Target, an OmdA domain containing protein from Actinomycetes: MDPIDGEPVLDLPSREQFDDWLEAQPAQSRAVWIRTAKKSSALESVTEDEMVDVGLCHGWISAVRRRCDDDTYLQRYTRRRPRSRWSRINIAKVEDLTARGLMRPGGRAEVDSAKADGRWDNPWT

Starting binder, a nanobody (VHH), numbered sequentially: QLQLVESGGGLVQAGGSMRLSCAASRNISNLSKGWHRQAPGKQRELVAKITSRGTDYADSVKGRFTISRDNTKNTVYLQMNSLKVEDTAVYYCAAAEYPTFTVYWGQGTQVTVSS

Predicted structure:
């Protein structure tokens, strides 16, 4: 699928492929659209829950969602901005991912930054 | 390309059972595959699928329908038990191929449940 405003659009069957893609991104890569299978579709794609987990591992978060076609929608993912807020849900997810040894350097850097400036201790819900 | 051919449909009394088969023209072991149905005047809906994450069923058929496969025969099955009139529909076999995100559909087989 053609890029949207210069941002790539990806077809990712699995969480491993999203993990691999994020790991390969240079610092200037700032956003991506993931074409995601609707629940009712015959397609299988990386799931919403998987994208959230993998995103947290690399310091990327979900953003806007757009309609695509009968089988799919587009979910945008972006790098966390400086001083972006953390939800209590995402903090709990990071704690679980950390305990499982799945956090990547990019995600650890975002967590360390949030701990250093007090955002980790002052989440929103 | 991939061709899918459904069989086993027909007329059945409410409370009865029926088994649908879907023959694939090539190996589909690594593809997402499953069954959808379309009742008159309604949109096609998922019934059951086998994916890399296991099996998934529509809430309306859980406990009554079972999807299965025989990879040596390139065949997908739908066992339908405790059939209800609202299960009346054309049933379609589907398979999805990656990374192209291509969906293949069969021609459909009519299932009619009489009261």
């Amino acid at each position: 699928m053609d890029p949207i405003d210069g941002e790539p659009v990806l077809d990712l069957p699995s969480r491993e492929q999203f993990d691999d893609w994020l790991e390969a991104q240079p610092a200037q890569s700032r956003a991506v659209w993931i074409r995601t299978a609707k629940k009712s579709s015959a397609l299988e794609s990386v799931t919403e829950d998987e994208m959230v987990d993998v995103g947290l591992c690399h310091g990327w978060i979900s953003a806007v969602r757009r309609r695509c076609d009968d089988d799919t929608y587009l979910q945008r993912y972006t790098r966390r901005r400086p001083r972006s807020r953390w939800s209590r849900i995402n903090i709990a997810k990071v704690e679980d991912l950390t305990a499982r040894g799945l956090m990547r350097p990019g995600g650890r850097a975002e967590v360390d930054s949030a701990k250093a400036d007090g955002r980790w201790d002052n989440p929103w819900t | 390309q991939l061709q899918l051919v459904e069989s086993g449909g027909g007329l059945v009394q409410a409370g009865g059972s029926m088994r649908l088969s879907c023959a694939a023209s090539r190996n589909i072991s690594n593809l997402s595959k499953g069954w959808h149905r379309q009742a008159p005047g309604k949109q096609r809906e998922l019934v059951a699928k086998i994916t890399s994450r296991g099996t998934d069923y529509a809430d309306s058929v859980k406990g009554r329908f079972t999807i299965s496969r025989d990879n040596t025969k390139n065949t997908v099955y739908l066992q339908m038990n405790s059939l209800k009139v609202e299960d009346t529909a054309v049933y379609y076999c589907a398979a999805a191929e990656y990374p192209t995100f291509t969906v293949y559909w069969g021609q459909g087989t009519q299932v009619t449940v009489s009261s």

The site centred on the target loop from K39 to T47, with D11, R35 and the helical residue E50 nearby. The nanobody hydrogen-bonded to the loop's backbone through S32, H36 and K49, while its CDR2 met target E44 and its CDR3 covered target L43. All structures and binding effects described here were computed, not measured.

Round 1 combined S32D, A96V, Y98L and T100L. S32 and Y98 had hydrogen-bonded to the backbone of target A42 and E44, respectively, A96 had rested on target L43, and T100 had grazed target R35. The variant ranked worse than the starting design, which remained the incumbent. It could not be placed reliably, and no single mutation could be blamed.

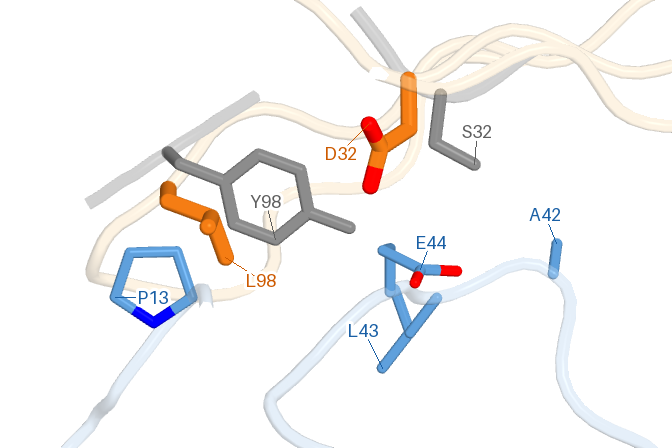
Binder Y98L and S32D near target A42, L43 and E44, with old side chains gray, new ones orange and target residues blue. Throughout, dashed lines are the polar contacts of just the one model drawn; the text follows the consensus of the predictions, so the two can differ.

Round 2 tried S52E, Y98F, P99N and F101Y. S52 and Y98 had hydrogen-bonded to target E44, P99 had brushed target D11, and F101 had lain against target D11, R35, L43 and S45. Predicted binding was essentially unchanged, so the incumbent stayed. E52 and N99 made no lasting contact, but F98 spread over target D11 to P13 and Y101 reached target T72, possibly offsetting the lost hydrogen bonds.

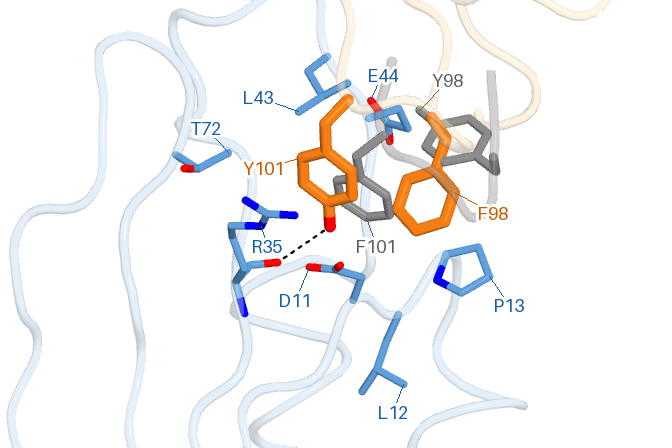
Binder F101Y and Y98F near target D11, P13, R35 and L43.

Round 3 made K49V, at a CDR2 lysine that had hydrogen-bonded to the backbone of target S41. Predicted binding was reduced. No dependable pose emerged, but valine's short side chain cannot donate a hydrogen bond, a likely cause.

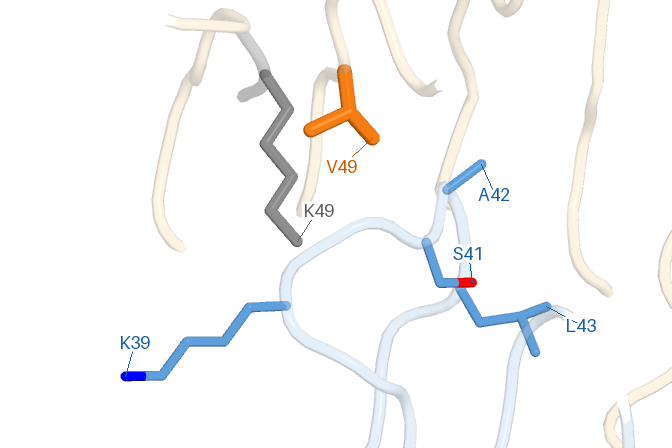
Binder K49V near target K39, S41 and A42.

Round 4 tested A96G, removing a CDR3 methyl group that had rested on target L43. It ranked better and became the incumbent. G96 only grazed target A42 and L43, but binder K49 gained a bond to the backbone of target K39, and binder Y98 moved from target E44 toward D11 and L12. Extra room or flexibility may have let these residues resettle.

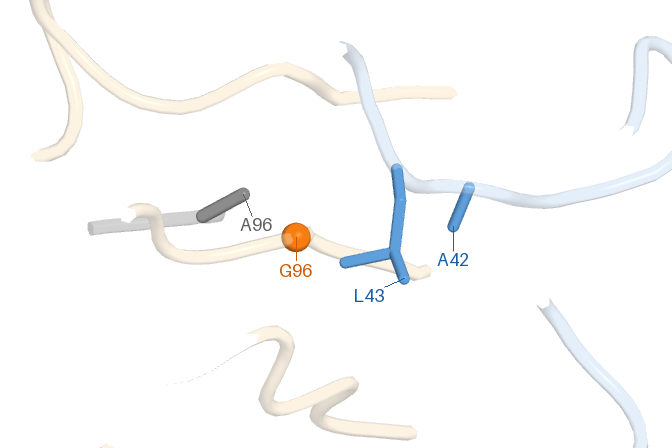
Binder A96G beside target A42 and L43.

Round 5 brought together L31Y, T51N, G96A and Y98F. L31 had lacked a stable contact, T51 had touched target E44, G96 had skimmed the target loop, and Y98 had bonded to the backbone of target D11 and L12. The set ranked worse. Y31 stayed free, N51 kept its contact and A96 returned to target L43. F98 still packed but no longer hydrogen-bonded, and binder S52 lost its backbone bond to target E44. Either loss, or the restored methyl, may have contributed.

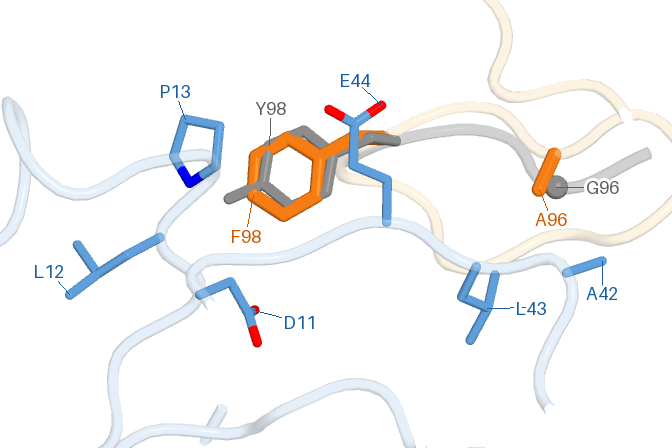
Binder Y98F and G96A near target D11, L12 and L43.

Round 6 introduced K49W where lysine had bonded to the backbone of target K39 and S41. It ranked far worse, with no trustworthy pose. The rigid indole probably could not fit where the slender lysine had reached.

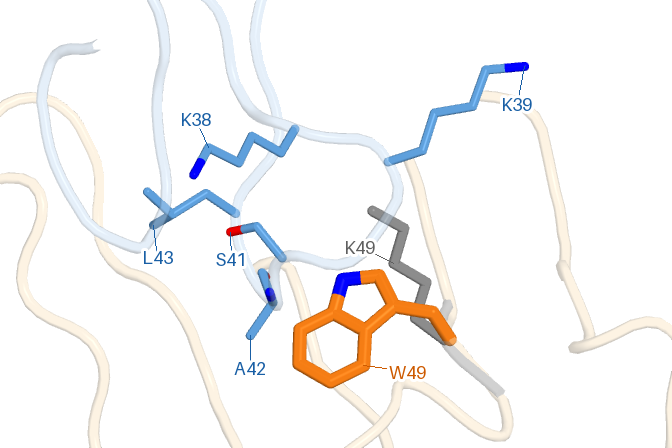
Binder K49W, laid onto the earlier design's pose, near target K39 and S41.

Round 7 made R53Y in CDR2. The arginine had formed salt bridges with target E44 and E50, bonded to the backbone of target S45 and leaned on target T47. The mutation was predicted to be harmful. Tyrosine lay against target E44, T47 and E50 and hydrogen-bonded to the last, but a neutral ring was probably a poor substitute for a positive charge between acidic residues.

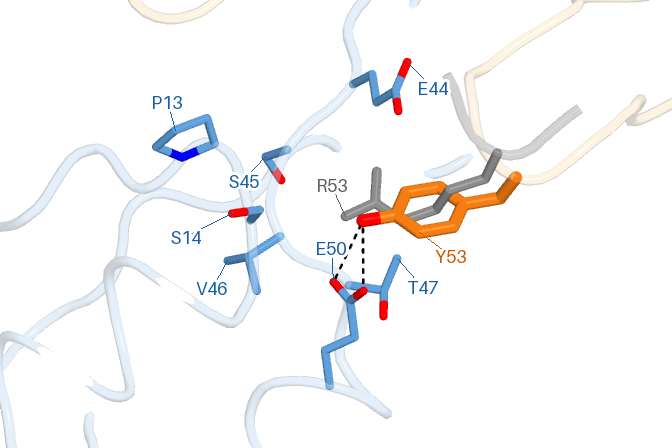
Binder R53Y among target E44, T47 and E50.

Round 8 combined S52D, R53V, Y98F and T102G. S52 and R53 had held target E44, Y98 had bonded to target D11 and L12, and T102 had brushed target L43. Predicted binding was greatly reduced, and the pose was uncertain. Adding an acid and removing a base beside the target's glutamates plausibly contributed.

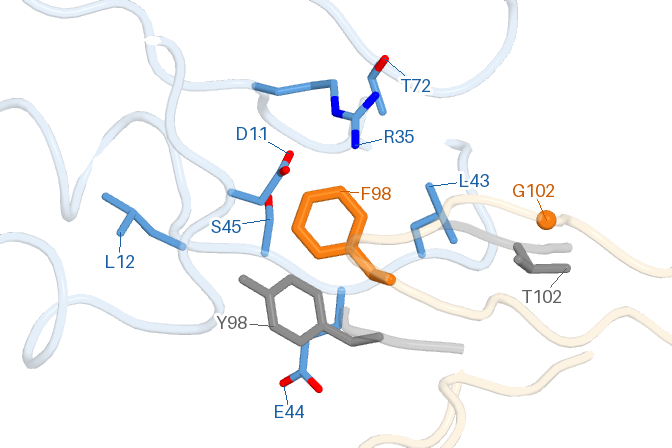
Binder Y98F and T102G near target D11, L12 and L43.

Round 9 tested R53V alone, replacing the partner of target E44 and E50. The result ranked worse. Valine made only glancing contact with target E44, again suggesting a need for arginine's charge and reach.

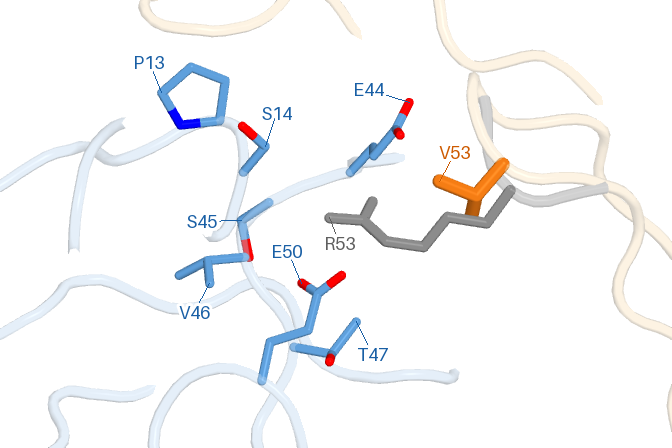
Binder R53V near target E44, S45 and E50.

Round 10 tried F101H, at a CDR3 ring that had nestled against target D11, R35, L43, S45 and T72. It was predicted to be harmless but was not carried forward. Histidine hydrogen-bonded to target D11 and R35 and stayed against L43, so polar contacts may have made up for reduced packing.

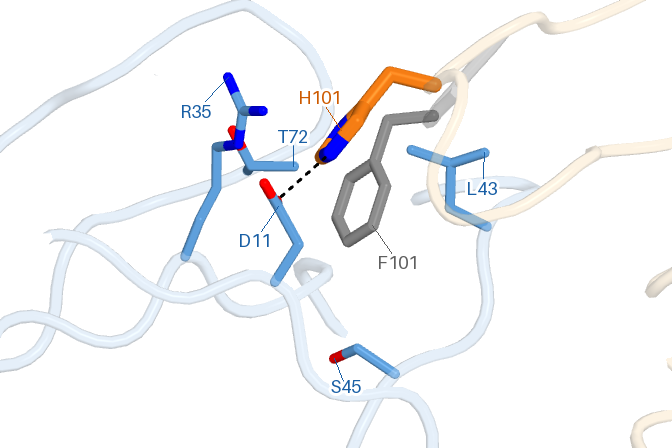
Binder F101H among target D11, R35 and L43.

Round 11 made K49H, T51K, T102S and V103G. K49 had bonded to the target loop's backbone, T51 had touched target E44, T102 had grazed target L43, and V103 had sat against target A42 and L43. The variant ranked far worse and had no reliable placement. Losing the lysine was a likely contributor, though the other mutations could have mattered too.

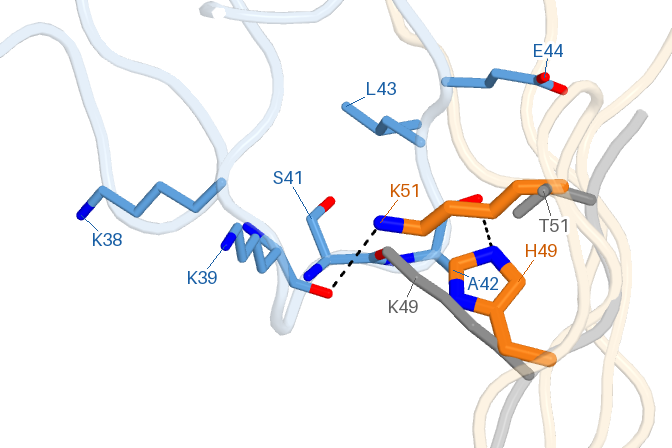
Binder K49H and T51K near target K39, S41 and E44.

Round 12 tested T51V, S52A, Y98I and F101Y. T51 and S52 had contacted target E44, Y98 had bonded to target D11 and L12, and F101 had covered the patch around target R35. Predicted binding was reduced. V51 still touched target E44, A52 kept only its backbone bond to it, and I98 packed without hydrogen bonds. New bonds from Y101 to target D11 and R35 apparently did not compensate.

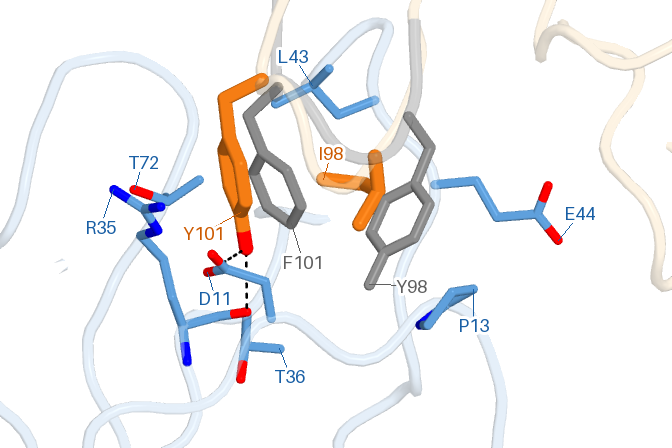
Binder F101Y and Y98I near target D11, P13, R35 and L43.

Round 13 introduced S32K in CDR1, where serine had bonded to the backbone of target A42. This was predicted to be very harmful. No convincing pose was found; a long, charged side chain may not fit so close to the loop.

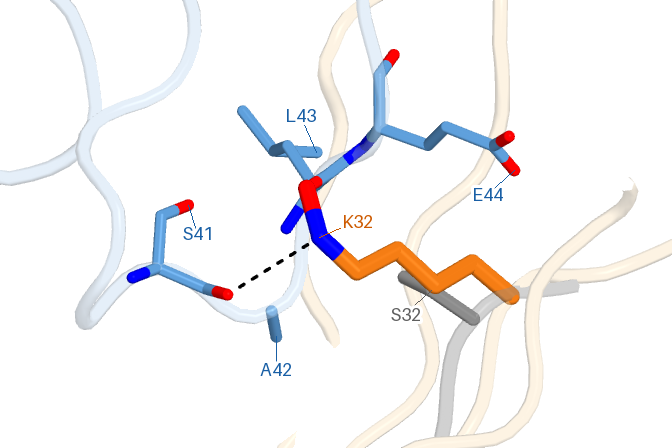
Binder S32K beside target S41 to E44.

Round 14 combined T51R, S52W, R53Y and V103P. The CDR2 residues had surrounded target E44, and V103 had rested on target A42 and L43. The combination ranked far worse and could not be positioned with confidence. Crowding and lost salt bridges were plausible causes, as was a CDR3 distorted by proline.

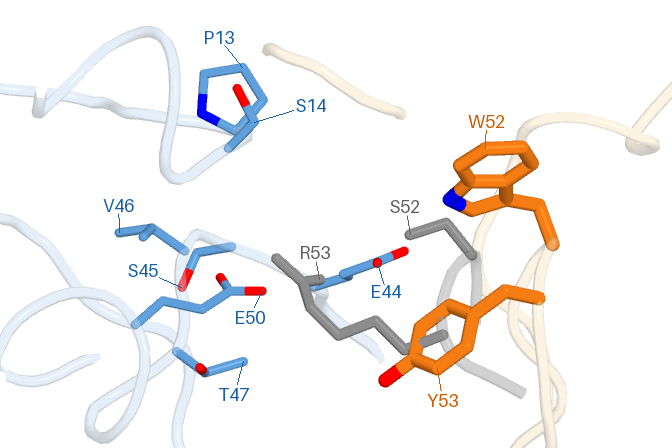
Binder R53Y and S52W, laid onto the earlier design's pose, near target E44 and E50.

Round 15 tried K49N, shortening the side chain that had reached the backbone of target K39 and S41. Predicted binding was sharply reduced. Asparagine found no lasting partner, and binder L46 lost contact with target S40. Polarity without lysine's length and charge appeared insufficient.

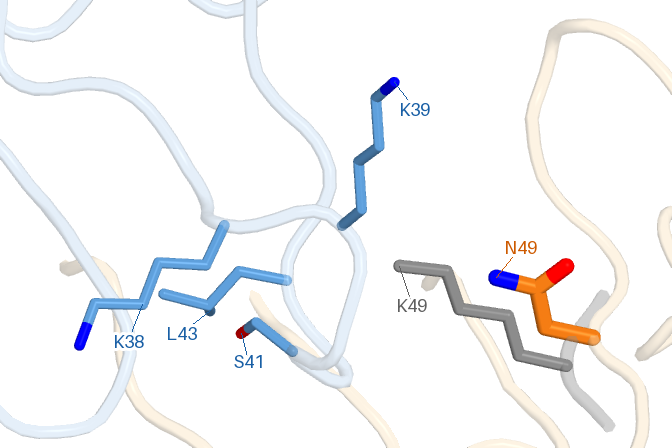
Binder K49N near target K39 and S41.

Round 16 made T51S, E97D, Y98P and P99I. T51 had touched target E44, E97 had grazed target L43, Y98 had bonded and packed along target D11 to P13, and P99 had lacked a stable contact. The variant ranked far better and became the incumbent. The new residues touched the target lightly at most. Elsewhere, binder K49, F101 and V103 gained packing against target A42, L12 and D71, respectively, while K49 lost its bond to target K39. A reshaped CDR3 may have seated better, but the contacts did not clearly explain so large a gain or single out a mutation.

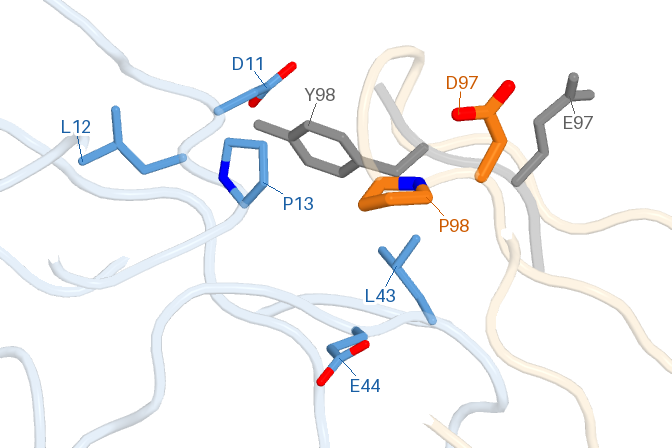
Binder Y98P and E97D near target P13, L43 and E44.

The best design carried T51S, A96G, E97D, Y98P and P99I. It ranked far better than the start, and its interface was predicted with moderate confidence.

Its sequence: QLQLVESGGGLVQAGGSMRLSCAASRNISNLSKGWHRQAPGKQRELVAKISSRGTDYADSVKGRFTISRDNTKNTVYLQMNSLKVEDTAVYYCAAGDPITFTVYWGQGTQVTVSS

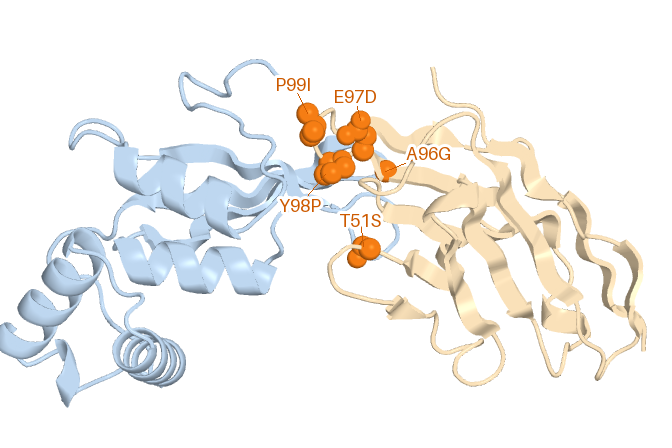
The whole final complex, with the target pale blue, the binder pale orange and side chains that differ from the start as orange spheres.

The predictions favored a binder that gripped the backbone of target S40 to E44 with a small serine at 32 and a long, positive lysine at 49, supported by framework H36 and L46, which were never varied. They also favored arginine at 53 between target E44 and E50, with binder S52 adding hydrogen bonds to the former. Binder position 101 suited an aromatic ring against target R35 and L43, with histidine doing about as well as phenylalanine, while V103 added packing on target D71.

Elsewhere in CDR3, the predictions favored glycine at 96 and, as a set with S51, the run D97, P98 and I99, suggesting that loop shape mattered more there than direct contact. They argued against replacing binder K49, neutralizing binder R53 or putting a long, charged side chain at 32, and, less certainly, against crowding target E44 with bulky residues.